# Reading the interface of a PtsJ minibinder

The target is the transcriptional regulatory protein PtsJ from Bacillales.

Target sequence: MHIQLDENSDVQLYRQLANQIIMCIARGELKIGDALPSVRTIAHDLNINVNTVSKSYHELADRGVIELKQKAKAEIVIAHNFENSMEQLEEAMKPILAQAFANGIDKQTIEKTTKKMMKKWKLKDLHTNKSPMQEKILS

Starting binder: PSEEELRREAAQLEYLFVQARQAKARKGEDSAEFQFWLRNFAEAEEVYGENPFYQEWKRRVLQ

Backbone model:
């Protein structure tokens, strides 16, 4: 798991850390069910305040990316709410798309850029070799 | 993992399965909602599919 933080950025460190962890998931470096390092371990390894890491982990939990556990390491979780996931996506995309439009970037360019950016991400295509339970869902 | 944790994992897989089937019936196979639940189920099954409580439930469903 490779995390780089920029203390000179306009983005707060806790937000950067949360975003970097999400990027690791998108790239397949972290998987659903994986345990995140402890808050103390991450703080030590990145040489940042424990409270910053704790805040990042709470943000990830609020966004539905991890589950915080009282006696165990935080865990990457499976999304449980389609409507909430879509709402988060739409709310995040609105200002980005509006800014792109205001800057004269057309729809086709936005679509091409999006595809290019996601090309390195680990997208799970539904396989032609479906499990018996997946077949049952489709039947 | 504890028995409680294993039962929770199995319940999660069961929930995702049911959500996928309900979304298919309500919105169809091409809907974003169905695809969301199917993908989450598939990913969960890859990680937790050997869970013994899930395997027992799976046998009943496929019977």
């Amino acid at each position: 798991m490779h995390i780089q933080l920029d203390e000179n950025s306009d983005v707060q460190l806790y937000r950067q850390l949360a975003n970097q962890i999400i990027m690791c998931i998108a790239r397949g470096e972290l998987k659903i069910g994986d345990a995140l390092p402890s808050v103390r371990t991450i703080a030590h390894d990145l040489n940042i305040n424990v409270n910053t890491v704790s805040k990042s982990y709470h943000e990830l939990a609020d966004r539905g990316v991890i589950e915080l556990k009282q006696k165990a390491k935080a865990e990457i979780v499976i999304a449980h709410n389609f409507e909430n996931s879509m709402e988060q996506l739409e709310e995040a995309m609105k200002p980005i798309l509006a800014q792109a439009f205001a800057n004269g970037i057309d729809k086709q360019t936005i679509e091409k850029t999006t595809k290019k950016m996601m090309k390195k991400w680990k997208l799970k295509d539904l396989h032609t070799n479906k499990s018996p339970m997946q077949e049952k869902i489709l039947s | 993992p504890s028995e409680e944790e294993l039962r929770r994992e199995a319940a999660q897989l069961e929930y995702l399965f049911v959500q996928a089937r309900q979304a298919k019936a309500r919105k169809g196979e091409d809907s974003a909602e169905f695809q969301f639940w199917l993908r989450n189920f598939a990913e969960a099954e890859e990680v937790y599919g050997e869970n013994p409580f899930y395997q027992e439930w799976k046998r009943r469903v496929l019977q």

All structures and binding effects described here are predicted by computation, and none is an experimental measurement.

## Around the target's F82 and I137

What happens when the starting binder takes Y to F at position 15, K to T at 24 and F to I at 36? The result is a large predicted loss, with no reliable pose. Binder K24 originally hydrogen-bonds to the backbone of target L138 and S139, while F36 covers target A79, N81, F82 and S85. Shorter side chains may reach neither patch.

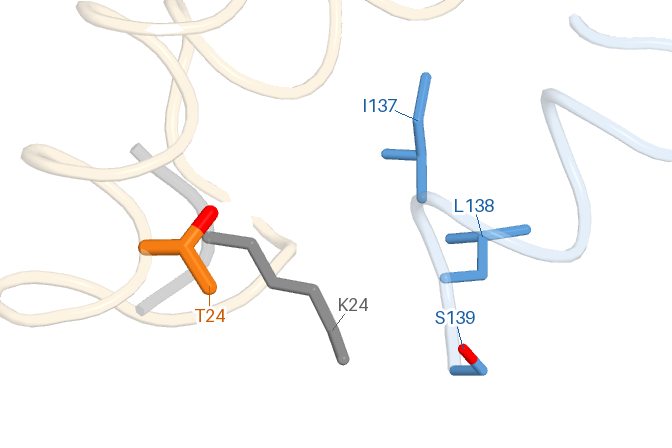
K to T at 24, overlaid on the earlier pose near target I137, L138 and S139, with old side chains gray, new ones orange and target residues blue. These views use one predicted model apiece and draw its polar contacts as dashes; the text follows the consensus of the predictions, so the two can differ.

How does the starting binder fare with W to Y at 37, L to F at 38 and V to A at 61? This mutant is predicted to bind more tightly and becomes the best design so far. In helix 2, Y37 keeps contact with target F82 and hydrogen-bonds to its backbone. Where L38 met only target I137, F38 also reaches L126, K130, Q134 and L138. A61 stays against target M133. The broader nonpolar contact plausibly helps, though no substitution is tested alone.

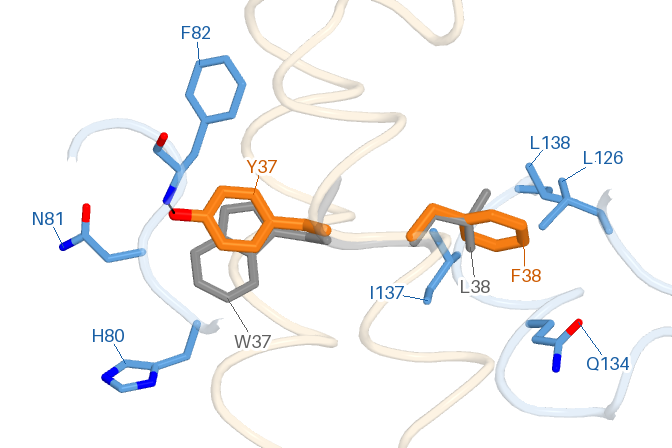
L to F at 38 and W to Y at 37, with target F82, L126, Q134, I137 and L138.

What follows from R to Y at 21, F to I at 36 and Y to V at 48? The mutant ranks far worse and cannot be placed confidently. Valine cannot make binder Y48's hydrogen bond to target E75, and isoleucine again replaces the ring beside target F82.

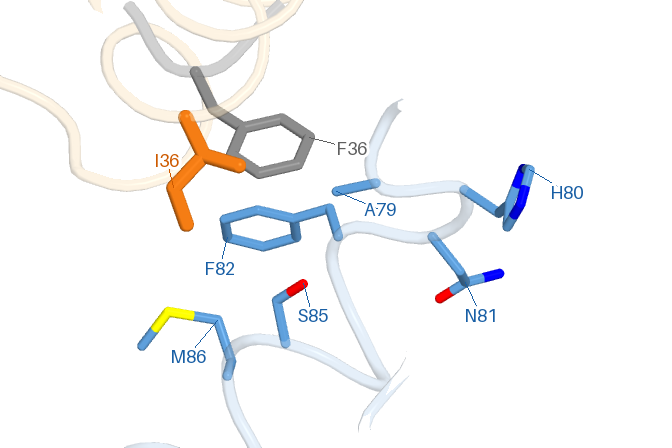
F to I at 36, with target A79 through F82, S85 and M86.

And F to Y at 17, E to L at 29, E to F at 33 and L to V at 62? The calculation strongly disfavors them, leaving the pose uncertain. F17, in helix 1, lies against target M133, K136 and I137, where an added hydroxyl might be awkward to bury.

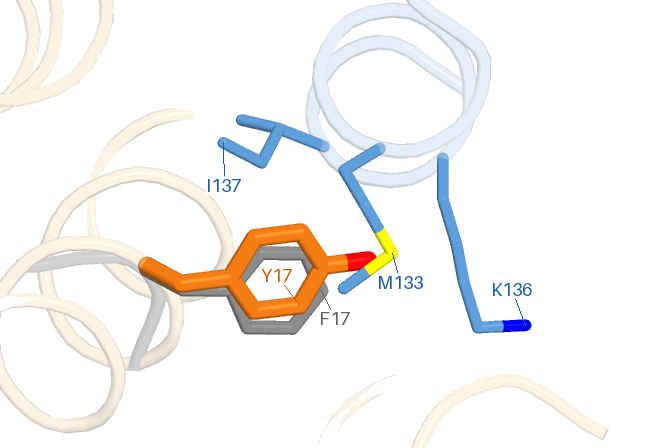
F to Y at 17, overlaid on the earlier pose beside target M133, K136 and I137.

## Helix 3, the target's M133 and neighboring patches

What is the effect of R to Q at 8, R to K at 21, E to D at 45 and L to P at 62? This is a much poorer predicted binder. Although D45 hydrogen-bonds to target S131 and Q134, the salt bridge from position 8 to target E67 disappears. Positions 61 and 62 both leave target M133, perhaps because proline disturbs the end of helix 3.

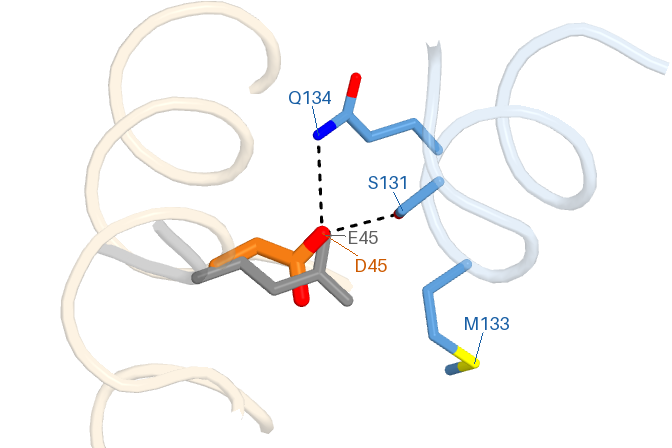
E to D at 45, with target S131, M133 and Q134.

How do Q to R at 12, F to M at 38, N to Q at 40 and L to M at 62 compare? They bring a predicted loss. M38 lacks the ring's contact with target K130. Q40 gives up N40's hydrogen bond to the target's A79 backbone and only grazes I78, suggesting a looser fit.

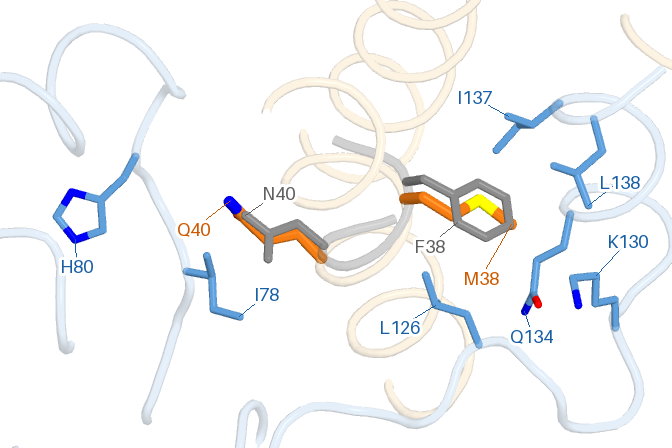
F to M at 38 and N to Q at 40, with target I78, H80, K130 and I137.

What about E to D at 5, A to V at 32, E to D at 45 and L to Y at 62? The mutant is predicted to bind far more weakly. Larger side chains could crowd target F82 from position 32, or P132 and M133 from 62, but no dependable pose shows this.

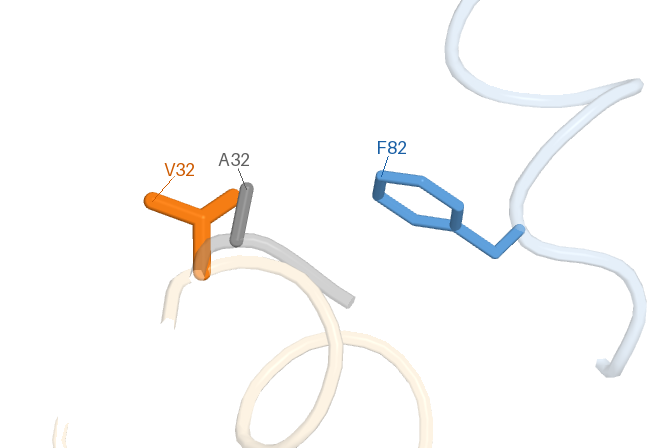
A to V at 32, overlaid on the earlier pose next to target F82.

Where do A to G at 32, F to Y at 36, E to L at 45 and L to I at 62 leave the design? It ranks much worse, even though Y36 hydrogen-bonds to target S85 and the A79 backbone. G32 scarcely meets target F82, L45 cannot hydrogen-bond to target S131, and I62 loses target P132. These losses may outweigh the new bonds.

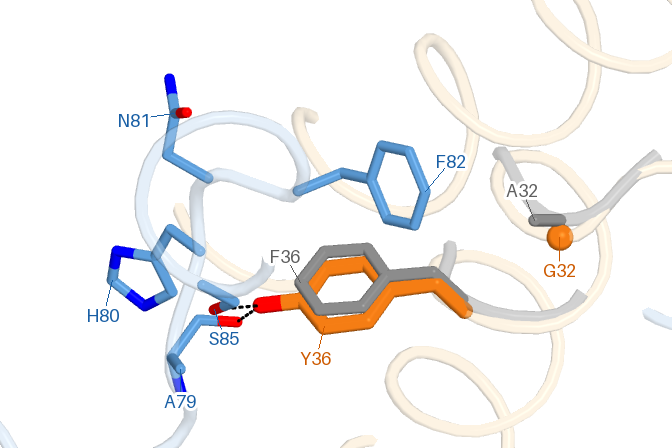
F to Y at 36 and A to G at 32, with target A79 through F82 and S85.

What do R to K at 21, E to K at 43 and Y to Q at 54 do? The calculation disfavors this mutant. K43 keeps target I32 but loses I78, and Q54 gives up a faint contact with target M133. Binder Y48's hydrogen bond to target E75 also goes, which may contribute.

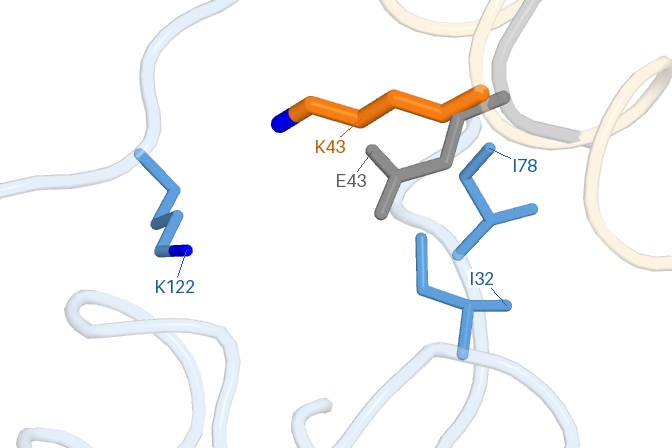
E to K at 43, with target I32, I78 and K122.

What comes of E to R at 4, Y to Q at 15, E to R at 46 and K to A at 58? They yield a predicted gain and a new best design so far. A58 touches target M133 as lysine did, and binder L62 gains target K136. R4 has no lasting partner, Q15 merely brushes target H80, and R46 shifts from target H127 toward K31 and I32. These modest changes do not clearly explain the gain.

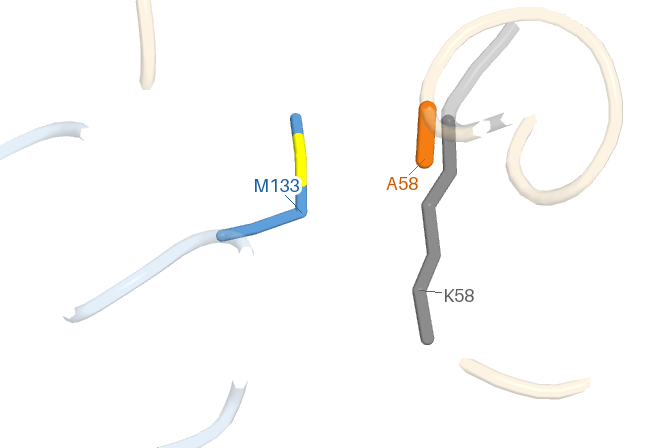
K to A at 58, beside target M133.

## The aromatic side chains of helices 1 and 2

How does the design respond to F to L at 17, E to K at 29, F to D at 36 and E to R at 43? The predicted loss is large, and no convincing pose emerges. The rings that met target M133 and F82 are both gone, and aspartate's charge is probably costly to bury.

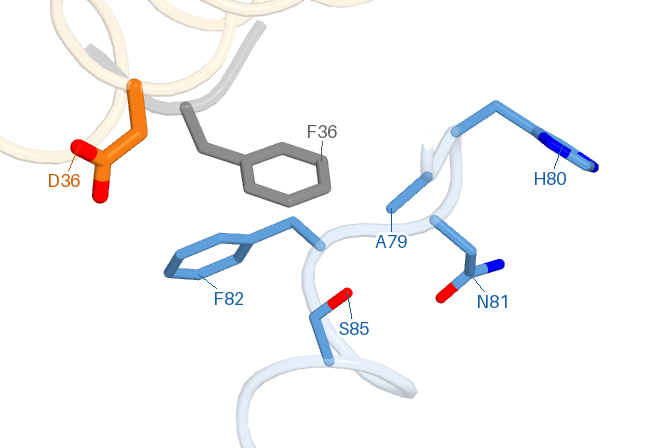
F to D at 36, overlaid on the earlier pose near target A79 through F82 and S85.

What if F to L at 17 comes with E to D at 29, F to T at 36 and A to E at 42? This mutant also ranks far worse, without a trustworthy pose. Threonine is uncharged but probably too small to cover the patch around target F82. The shared L17 could equally be responsible.

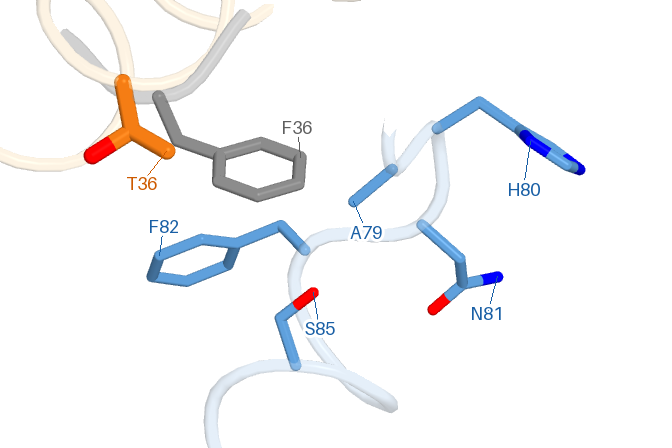
F to T at 36, overlaid on the earlier pose near target A79 through F82 and S85.

What results from E to K at 29, A to V at 32, Y to E at 37 and F to I at 41? The calculation heavily disfavors the combination. V32 still meets target F82, but E37 hardly does and loses the backbone hydrogen bond. I41 abandons target M133 and I137, suggesting that a ring's reach matters here.

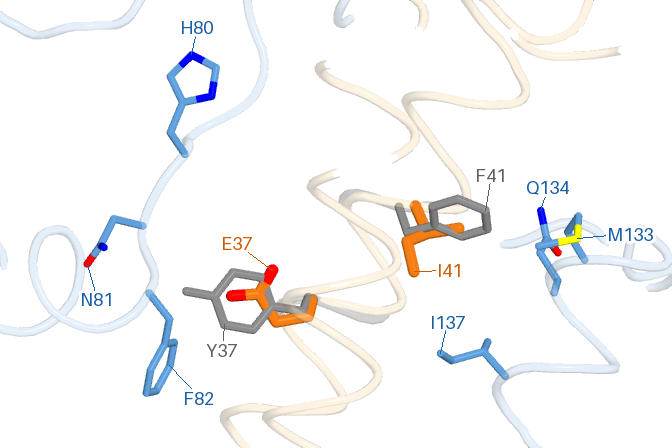
Y to E at 37 and F to I at 41, with target F82, M133, Q134 and I137.

And R to W at 21, E to L at 33, F to M at 36 and V to L at 47? Predicted binding is much weaker and the placement unresolved. Binder E33 and F36 both rested against target F82, and flexible methionine may be a poor substitute for a flat ring.

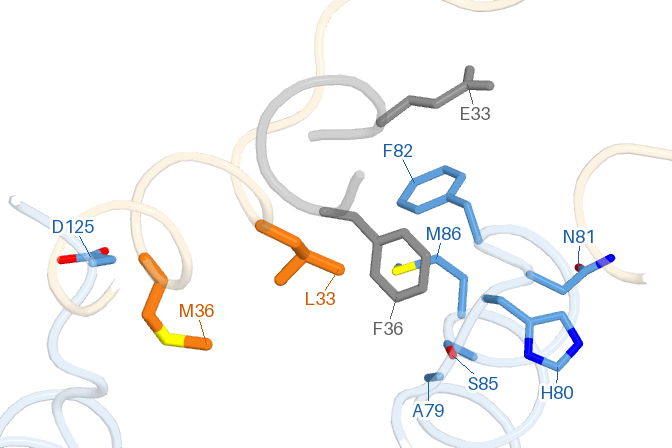
F to M at 36 and E to L at 33, overlaid on the earlier pose near target H80, F82 and S85.

## The target's I32 and I78 loops

How do Q to L at 12, E to P at 29, E to I at 43 and V to A at 47 fare? The mutant is a better predicted binder and is carried forward. Unlike Q12, L12 settles against target I78 and H80. I43 adds target L126 to I32 and I78, A47 meets target G33 instead of I32, and P29 lies clear of the target. Matching nonpolar side chains to these nonpolar residues is a likely benefit.

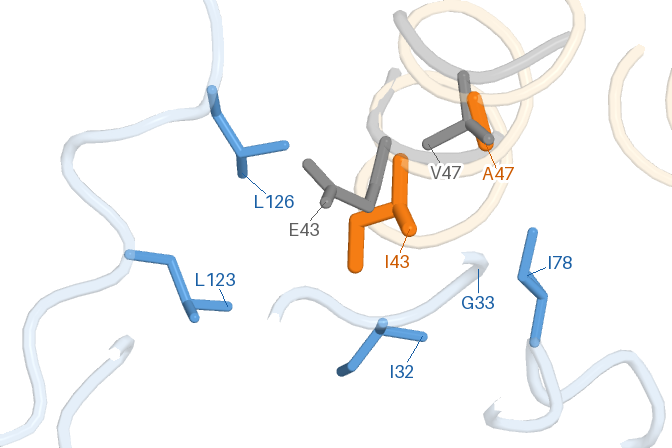
E to I at 43 and V to A at 47, with target I32, G33, I78 and L126.

What happens with R to Y at 8, K to Q at 24 and R to L at 46? A large predicted loss follows, with no credible pose. In the best design so far, R8 and R46 form salt bridges with target E67 and D34, respectively, and K24 hydrogen-bonds to the target's C-terminal backbone. All three positive charges are removed.

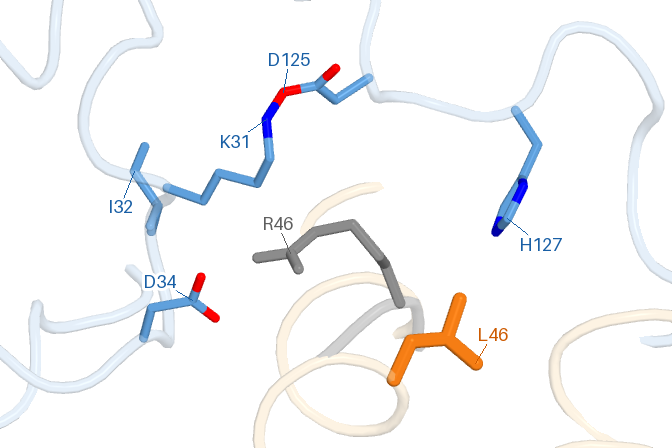
R to L at 46, overlaid on the earlier pose near target K31, I32 and D34.

What about L to R at 12, A to G at 20, N to S at 40 and A to V at 44? The mutant ranks far worse, despite hydrogen bonds from R12 to target V77, I78 and H80. G20 largely loses target I137, S40 moves from target A79 to H80, and V44 leaves target I78. Polar bonds apparently cannot replace that close fit.

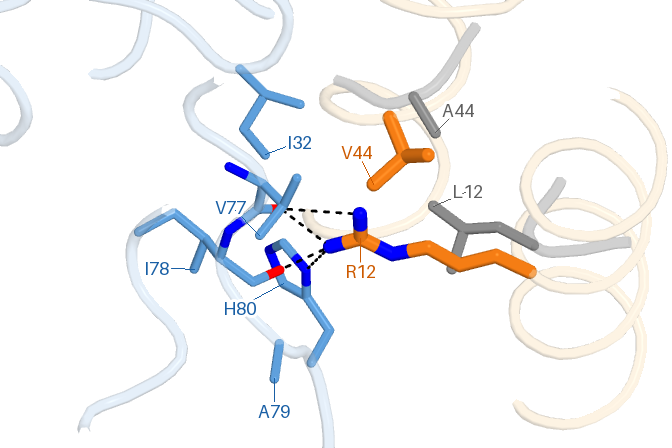
L to R at 12 and A to V at 44, with target I32 and V77 through H80.

How do R to S at 8, E to Y at 33, A to S at 44 and R to F at 46 compare? They make a far poorer predicted binder with a doubtful pose. Neither salt bridge, to target E67 or D34, can form, and serine puts a hydroxyl where alanine met target I78.

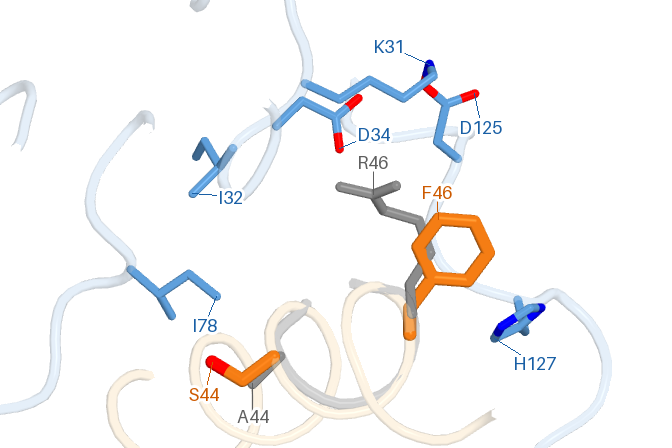
R to F at 46 and A to S at 44, overlaid on the earlier pose near target K31, D34 and I78.

What follows from E to L at 33, F to G at 36 and I to V at 43? The mutant is predicted to bind much more weakly. L33 moves from target F82 to E83, and V43 loses target L126. With no side chain, G36 leaves the patch around target F82 largely uncovered, a likely cause.

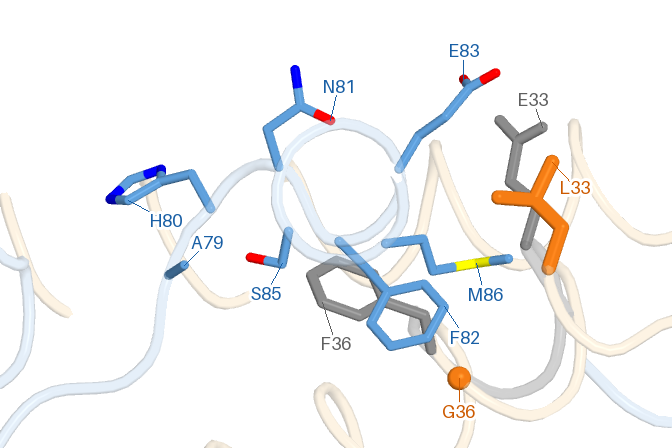
F to G at 36 and E to L at 33, with target H80, F82, E83 and S85.

## What PtsJ wants from a binder

The best design overall combines the three favored sets of substitutions. It is a far better predicted binder than the start, with a confidently modelled interface.

Final binder: PSERELRREAALLEQLFVQARQAKARKGPDSAEFQFYFRNFAIAERAYGENPFYQEWARRALQ

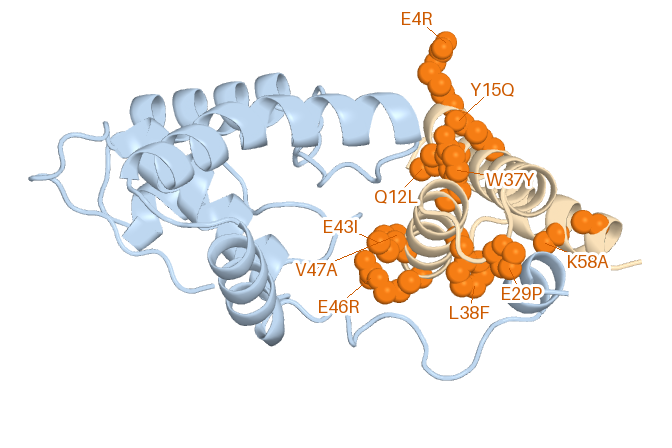
The final complex, with the target pale blue, the binder pale orange and side chains that differ from the start as orange spheres.

The predictions favor aromatic binder residues on two patches: F36 and Y37 around target F82, and F17, F38 and F41 around target M133 through L138. They favor nonpolar L12 and I43 against target I78, L62 against target M133, and alanine at 20, 32 and 44. Polar contacts complete the interface, with R8, R46 and Y48 meeting target E67, D34 and E75, respectively, K24 holding the target's C-terminal backbone, and E45 bonding to target S131.

Avoid replacing F36, since every mutant that does so ranks far worse. Mutants that change F17 or L62, put glycine at contact positions, or remove the charges at 8 and 24 are also disfavored. Because substitutions always come in groups, each single-position preference remains an inference.